Researcher: The target is human TATA-binding protein-associated factor 172 (BTAF1): AFLNKYKLHGILCDDMGLGKTLQSICILAGDHCHRAQEYARSKLAECMPLPSLVVCPPTLTGHWVDEVGKFCSREYLNPLHYTGPPTERIRLQHQVKRHNLIVASYDVVRNDIDFFRNIKFNYCILDEGHVIKNGKTKLSKAVKQLTANYRIILSGTPIQNNVLELWSLFDFLMPG

The starting nanobody, numbered sequentially along its chain, is: EVQLVESGGGLVKPGGSLRLSCAASGFTFSDYAAAWFRQAPGKEREFVSAIWSGGDTTYADSVKGRFTISRDNAKNSLYLQMNSLRAEDTAVYYCATGYILYPWEEGVEAFDYWGQGTLVTVSS

Structure prediction before any mutation:
Amino acid sequence: AFLNKYKLHGILCDDMGLGKTLQSICILAGDHCHRAQEYARSKLAECMPLPSLVVCPPTLTGHWVDEVGKFCSREYLNPLHYTGPPTERIRLQHQVKRHNLIVASYDVVRNDIDFFRNIKFNYCILDEGHVIKNGKTKLSKAVKQLTANYRIILSGTPIQNNVLELWSLFDFLMPG
Amino acid sequence: EVQLVESGGGLVKPGGSLRLSCAASGFTFSDYAAAWFRQAPGKEREFVSAIWSGGDTTYADSVKGRFTISRDNAKNSLYLQMNSLRAEDTAVYYCATGYILYPWEEGVEAFDYWGQGTLVTVSS
Repeated sequence: AFLNKYKLHGILCDDMGLGKTLQSICILAGDHCHRAQEYARSKLAECMPLPSLVVCPPTLTGHWVDEVGKFCSREYLNPLHYTGPPTERIRLQHQVKRHNLIVASYDVVRNDIDFFRNIKFNYCILDEGHVIKNGKTKLSKAVKQLTANYRIILSGTPIQNNVLELWSLFDFLMPG
Repeated sequence: EVQLVESGGGLVKPGGSLRLSCAASGFTFSDYAAAWFRQAPGKEREFVSAIWSGGDTTYADSVKGRFTISRDNAKNSLYLQMNSLRAEDTAVYYCATGYILYPWEEGVEAFDYWGQGTLVTVSS
């Protein structure tokens, strides 16, 4: 399996403008599918199902949910739009186990960090991740409490080589 | 395969102490929530305490202040220090963990893997 002792972390830049979200969805769907198949075959704990998390600006959370629904069957990625006032978010916390992807804004994650820091994620994706460049802010300190196997930061203009490397990883993670 | 093995149960007088251990294999124990449940004769299995993946702990009201849950990541082990034991604490104690572990879920249905249990008897 494509798993190792160190968690892979990376920064994904979008050099073609419209590819970062799709590339991320491909990585998530591929790895979640591979983990599910490997767990069904092997029963290894390293392959146990884990949700993934997308953190993005509040104006983009709906876009992420829509894009996942557009490009991916719910059996591969089933997103939870984690949003709303605190009472609604408490209700959504009880639904998290029905989903393998959570989409939330930076402010919501900061406000609910006690909930999020107590979940082990497969992927943690930070869209527009420049917001954590200053490590001393409350937001940066909250985001750094998140625990994940893999961490990806999506930012401005991408480096083209990252696209090819990610597609190669996707092909590897999706063998039958 | 995920396996959980409890130990440390026994007979103790009221007011006494016991320390339960749960050894885990087949996964990285510290990455997931882990909990203690107990089942007294003729009763349903009930939540005792949990330690969540970020390190926060919760306790049933009946054991707060008397029991302390802890985890040793290096030994892949979960512990329950039980002090000021009462006759009502007599039960089989179970260690539990789950696949998709969400904080604050304290029902038995939230946990997928269980140990065989270790008996604690509190009696004069």

Modeller: All structures and binding outcomes here are computed predictions, not measurements.

Researcher: The first variant is A33N+Y99S+E105Q, in the binder's CDR1 and CDR3 loops. The starting design has no reliable pose to show what these residues touch. Does predicted binding stay unchanged?

Modeller: Yes, it is equally poor. The binder still has no dependable placement, so the start remains the working design.

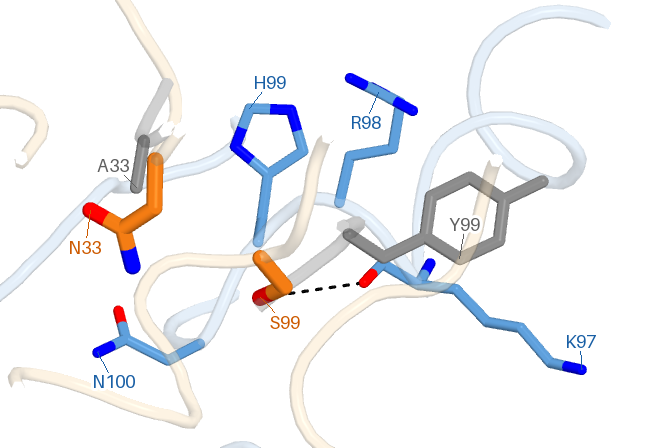
Binder mutations Y99S+A33N are shown near target K97, R98, H99 and N100, with the old binder overlaid on the new pose, old side chains gray, new ones orange and target residues blue. These views use one predicted model apiece and draw its polar contacts as dashes; the description keeps to bonds found in a majority of the models.

Researcher: Does D56L+P103F, in CDR2 and CDR3, leave predicted binding better or worse?

Modeller: Neither; it looks just as weak. Two larger hydrophobic side chains yield no trustworthy pose, and both are dropped.

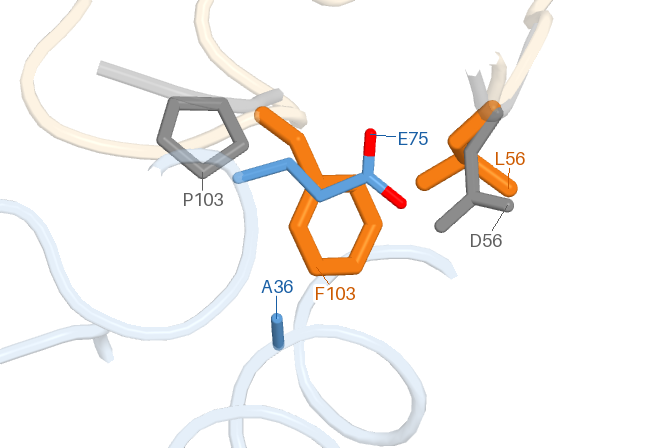
Binder mutations D56L+P103F appear with target A36 and E75, the old binder overlaid on the new pose.

Researcher: Does G54Q+L101Y+P103I, in the same two loops, do anything to modelled binding?

Modeller: Not really. There are still no reliable contacts to interpret, and the working design stays.

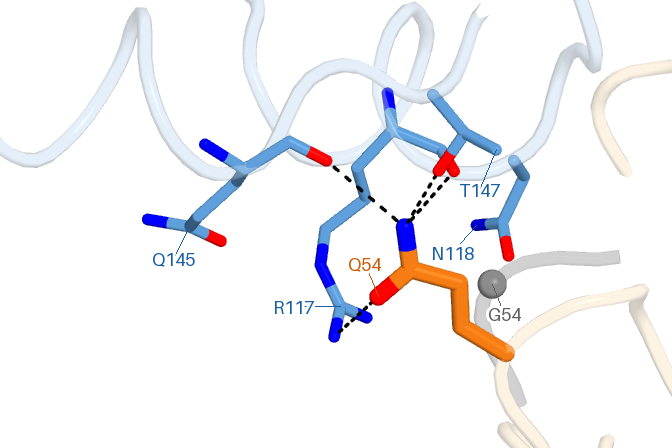
Binder mutation G54Q is shown with target R117, N118, Q145 and T147.

Researcher: In which direction does Y99S+I100W+E105Q, all in CDR3, push predicted binding?

Modeller: Upward, and it becomes the working design. A defined pose appears, with binder S99 against target M48 and binder W100 against target L50, P51, K97, H99 and N100. Binder Q105 has no stable partner. The broad indole ring plausibly anchors the loop, since Y99S+E105Q brings no gain alongside A33N, but that comparison doesn't isolate it.

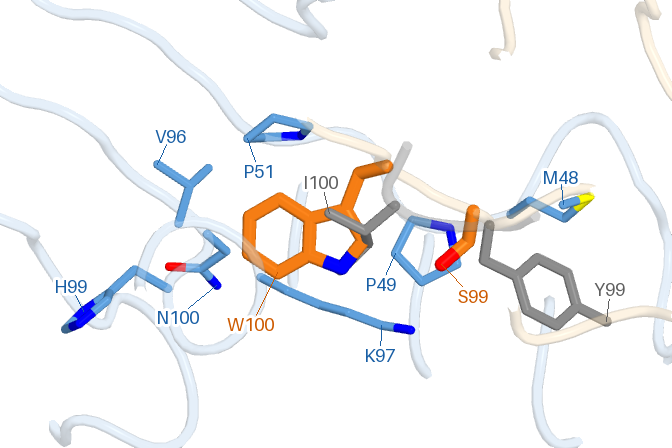
Binder mutations Y99S+I100W are shown with target M48, P51, K97, H99 and N100.

Researcher: S53H+S99Y+W100Y replaces both of those contacting residues, plus CDR2's S53, which hydrogen-bonds to the target backbone at N118 and I119. Is predicted binding unchanged?

Modeller: No, it goes down, and the variant is discarded. The pose becomes uncertain. Tyrosine may be too bulky at binder position 99, where every unplaced design so far has it, though the other mutations could contribute.

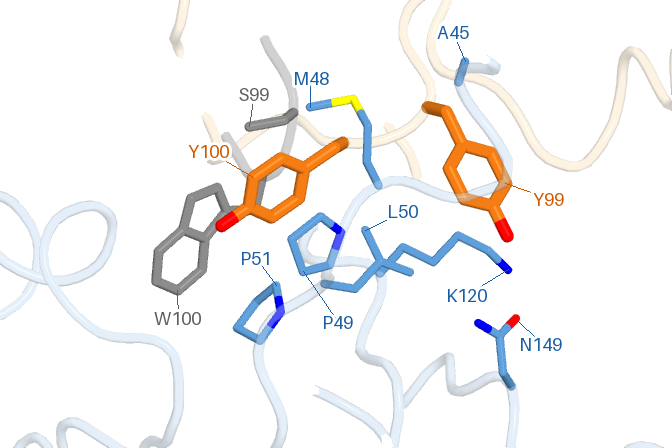
Binder mutations S99Y+W100Y appear with target M48, P49, L50 and P51.

Researcher: S53H+L101I changes that same serine and CDR3's L101, which only grazes target I119. Is predicted binding better or worse?

Modeller: Far better, and both mutations carry forward. Binder H53 makes a backbone-to-backbone hydrogen bond with target N118, rests against N118, I119 and K120, and hydrogen-bonds to T147. Binder I101 makes no lasting contact. Histidine's longer reach and polar ring probably suit this site, although the two mutations aren't separated.

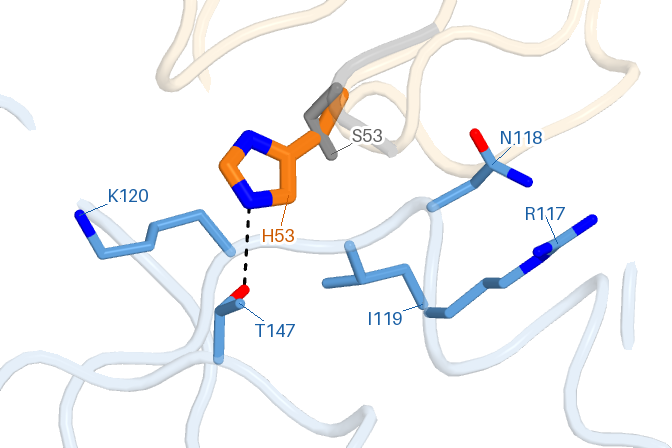
Binder mutation S53H is shown with target N118, I119, K120 and T147.

Researcher: H53M+W100Y+I101L replaces that histidine, the contact-free I101, and W100, now lying against target P49, K97 and N100. Does it affect predicted binding at all?

Modeller: Yes, it weakens it greatly, so the working design stands. Binder M53 touches the same neighbours but loses the hydrogen bonds to target N118 and T147. Binder Y100 meets target P49, L50, P51, K97 and N100, while binder L101 has no regular partner. Losing polar bonds at 53 is a plausible cause, unproven among three mutations.

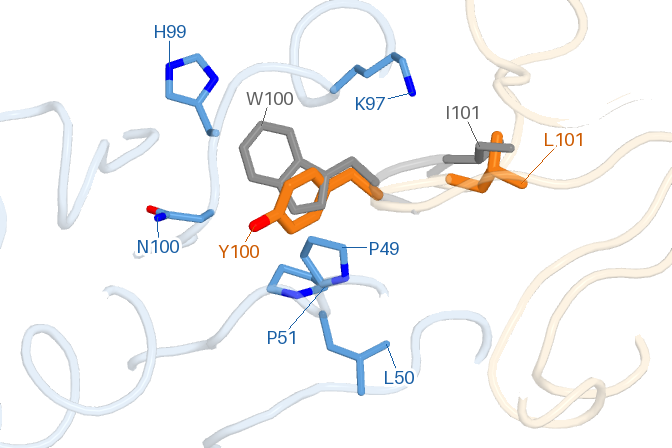
Binder mutations W100Y+I101L appear with target P49, L50, P51, K97 and N100.

Researcher: G54S+W100Y pairs the same ring swap with a change at CDR2's G54, whose backbone hydrogen-bonds to target N118. Which way does modelled binding move?

Modeller: Sharply downward, and neither is kept. Binder S54 adds hydrogen bonds to target R117 and N118, and binder Y100 touches target P49, L50, P51 and K97. However, binder D56 no longer rests on target N118, nor binder Y102 on target K97. Glycine may permit a loop shape that serine disturbs, though the ring swap could share the blame.

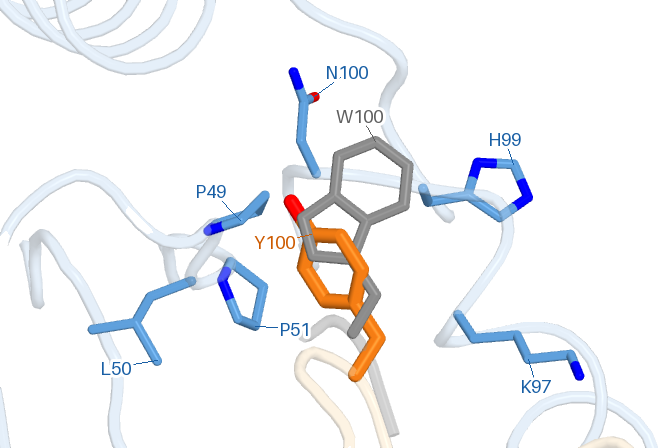
Binder mutation W100Y is shown with target P49, L50, P51 and K97.

Researcher: T58Y+W100Y instead combines that swap with a change at CDR2's T58, which has no stable target contact. Does it leave predicted binding unchanged?

Modeller: Yes, roughly, so it isn't adopted. Binder Y58 finds no partner, and binder Y100 lies against target P49, L50, P51 and N100. Contacts elsewhere are both gained and lost. Tyrosine seems acceptable at 100, which points suspicion at its companion mutations in the two preceding variants.

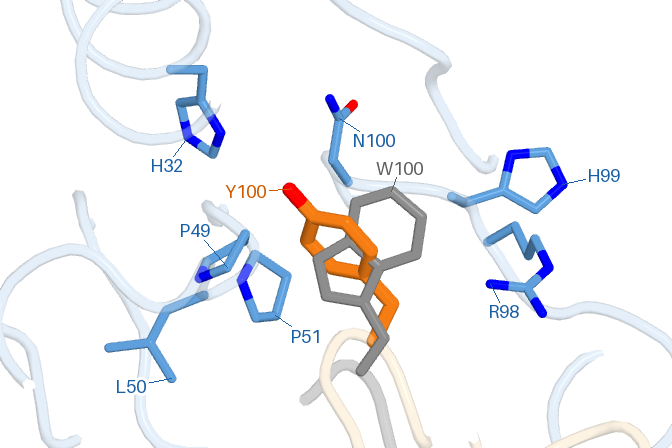
Binder mutation W100Y appears with target P49, L50, P51, R98 and N100.

Researcher: A34M+W100Y joins the swap to a change at CDR1's A34, also without a target partner. Is predicted binding better or worse?

Modeller: Better, and this becomes the working design. Binder Y100 again meets target P49, L50, P51 and N100. Binder V2 and F27 now reach target M48, which binder S99 leaves, and binder Y102 reaches target I102. Binder M34 makes no steady contact, so any benefit from it is presumably indirect, perhaps through supporting the loops from within.

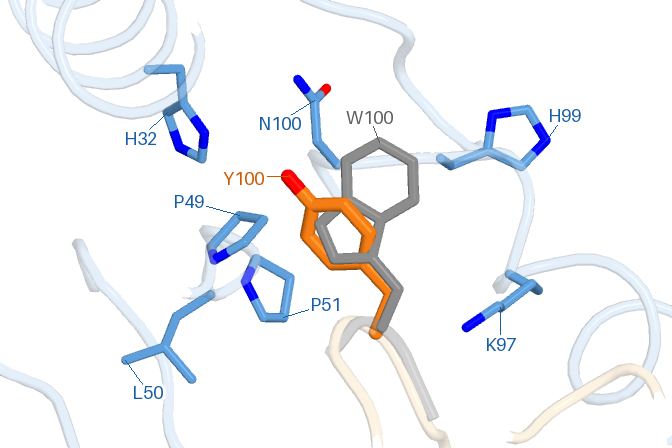
Binder mutation W100Y is shown with target H32, P49, L50, P51 and N100.

Researcher: Consider W52Q+Y102H+Q105L. In CDR2, W52 leans on target N118. In CDR3, Y102 nestles among target P51, V96, I102, F115 and I119 and hydrogen-bonds to the H99 backbone, while binder Q105 bonds to the backbone of target Q93. Does the variant do anything to predicted binding?

Modeller: Yes, it weakens it severely and is dropped. No reliable pose remains. Histidine probably fills tyrosine's largely hydrophobic site poorly, but the variant also removes an aromatic ring at 52 and a hydrogen-bonding side chain at 105.

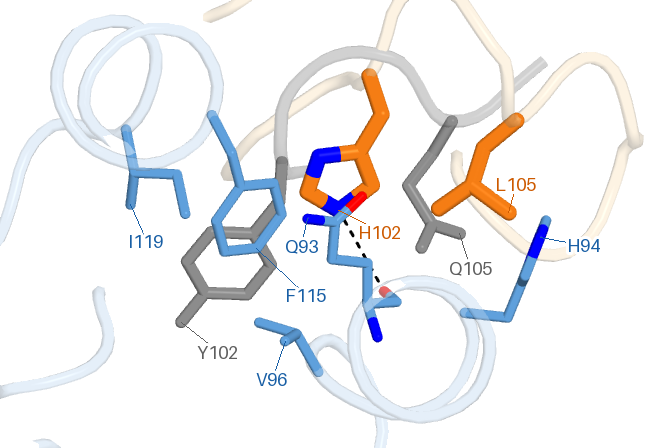
Binder mutations Y102H+Q105L appear with target Q93, V96, F115 and I119, the old binder overlaid on the new pose.

Researcher: M34A+E109D+A110S removes the methionine and alters CDR3, where E109 brushes target K97 and the A110 backbone hydrogen-bonds to it. In which direction does predicted binding go?

Modeller: It stays about level, and the working design is retained. Binder D109 and S110 keep those contacts, as is reasonable for a glancing touch and a backbone bond. Binder V2 and F27 leave target M48, while binder E1 and G26 gain backbone bonds along target K43, A45 and E46, possibly compensating.

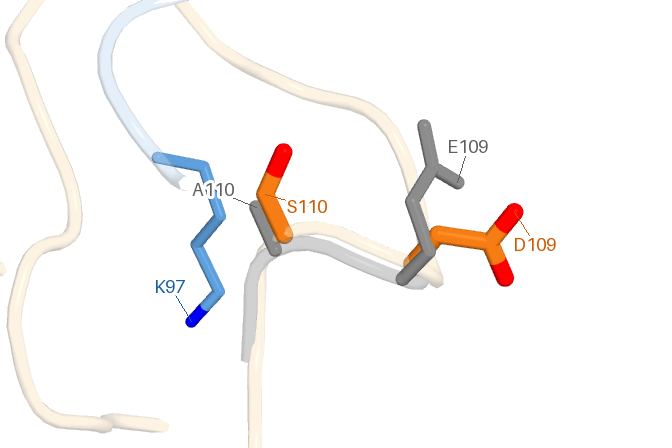
Binder mutations E109D+A110S are shown with target K97.

Researcher: A33Y+M34A+I101V changes two CDR1 residues without stable target contacts, and I101, which now skims target K97. Is modelled binding unchanged?

Modeller: No, it falls steeply, and the variant is set aside. None of the new residues holds a target contact. Among other shifts, binder P103 loses target N118. The contacts don't explain so large a drop; altered loop support is one possibility.

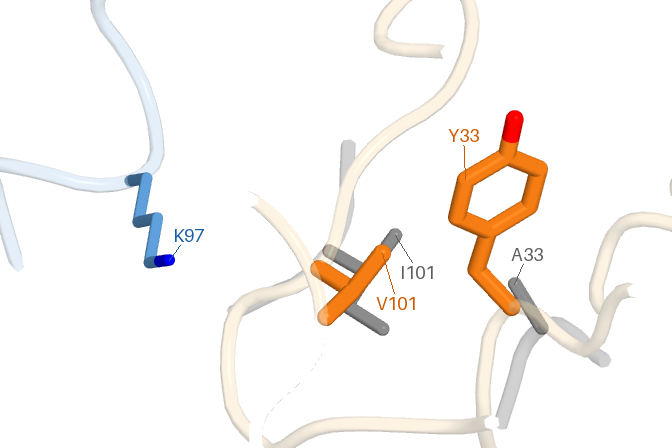
Binder mutations A33Y+I101V appear with target K97.

Researcher: V108L+F111Y alters two CDR3 residues that don't consistently touch the target. Is expected binding better or worse?

Modeller: Better, and both join the working design. Neither L108 nor Y111 engages the target, so contacts offer no explanation. One or both might help CDR3 hold its binding shape.

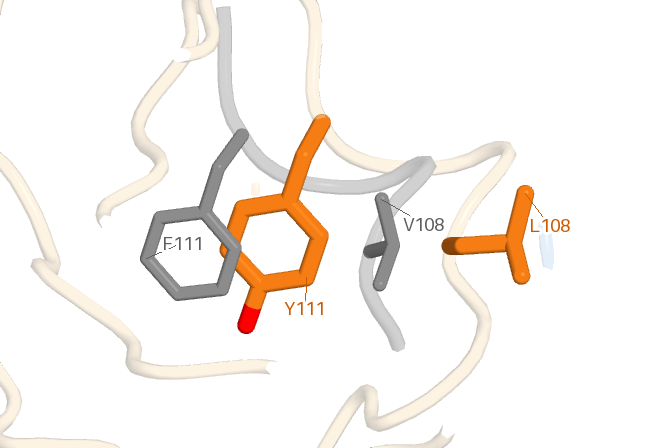
Binder mutations V108L+F111Y are shown, with no target residue near enough to draw.

Researcher: Does M34A alone, at a position still lacking a target partner, do anything to predicted binding?

Modeller: It probably weakens it, so methionine stays. Binder A34 has no partner either, though binder W104 gains contact with target F115. This tentatively suggests an internal role for methionine, dependent on context, since M34A+E109D+A110S is about neutral.

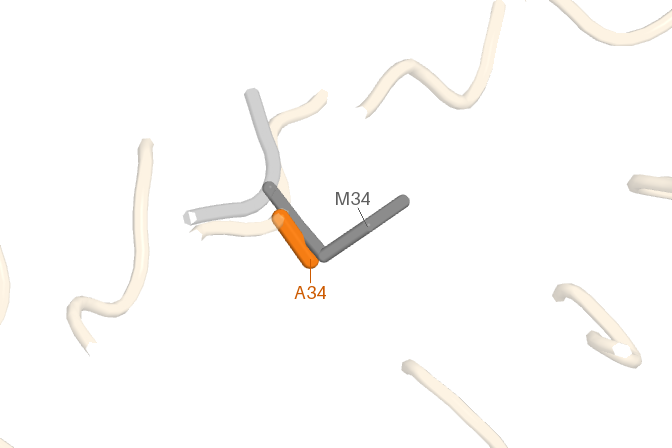
Binder mutation M34A is shown, with no target residue close enough to include.

Researcher: W104L+D112E changes CDR3's W104, which rests against target D114, and D112, which forms a salt bridge with target R98. Which way does it push predicted binding?

Modeller: Far downward, with no dependable pose, so it is rejected. Leucine offers less surface than tryptophan, and glutamate's extra length may misplace the charge. Either or both could be responsible.

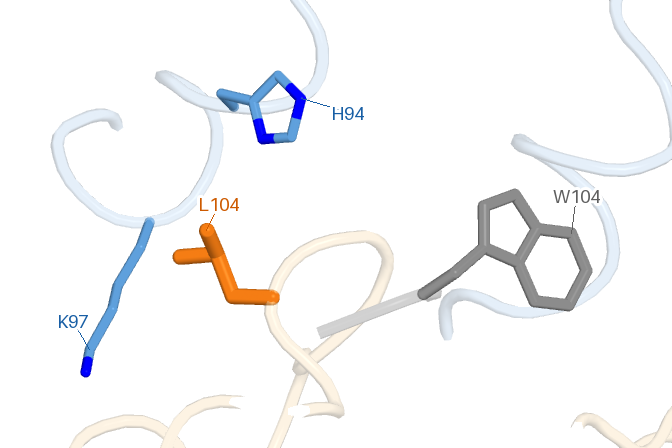
Binder mutation W104L appears with target H94 and K97, the old binder overlaid on the new pose.

Researcher: Which design is best overall?

Modeller: The one carrying A34M+S53H+Y99S+I100Y+L101I+E105Q+V108L+F111Y. It has a confidently modelled interface and is predicted to bind far better than the start. Its sequence is: EVQLVESGGGLVKPGGSLRLSCAASGFTFSDYAMAWFRQAPGKEREFVSAIWHGGDTTYADSVKGRFTISRDNAKNSLYLQMNSLRAEDTAVYYCATGSYIYPWQEGLEAYDYWGQGTLVTVSS

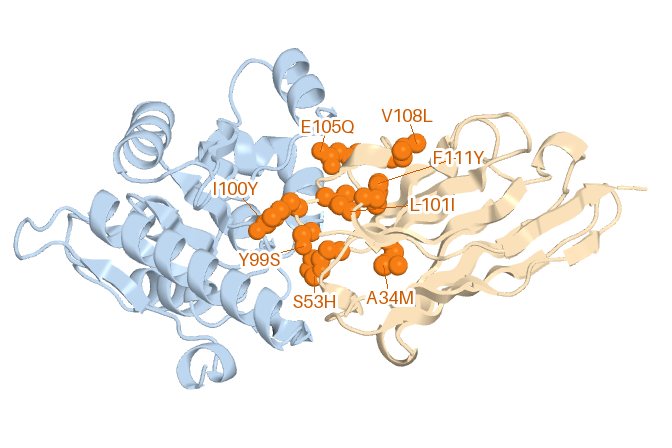
The whole final complex shows the target in pale blue and the binder in pale orange, with side chains that differ from the start as orange spheres.

Researcher: What does this target want from a binder?

Modeller: The predictions favor an aromatic CDR3: tyrosine or tryptophan at 100 against the target's P49 to P51 loop, and tyrosine at 102 among target P51, I102, F115 and I119, with binder P103 alongside. They also favor a small serine at 99, tryptophan at 104 beside target D114, and aspartate at 112 facing target R98.

In CDR2, they favor histidine at 53, bonding to target N118 and T147, with binder W52, G54, G55 and D56 gathered around that same N118. Binder D31 and D56 form salt bridges with target K120 and R117 respectively, and binder V2, F27, Y32 and Y113 cover target M48, though no variant isolates these contacts. Away from the target, the L108 and Y111 pair is favored, and probably M34.

The changes to avoid, each seen only in combination, are tyrosine at 33 or 99, methionine at 53, serine at 54, glutamate at 112, leucine at 105, and smaller replacements for the aromatics at 52, 102 and 104.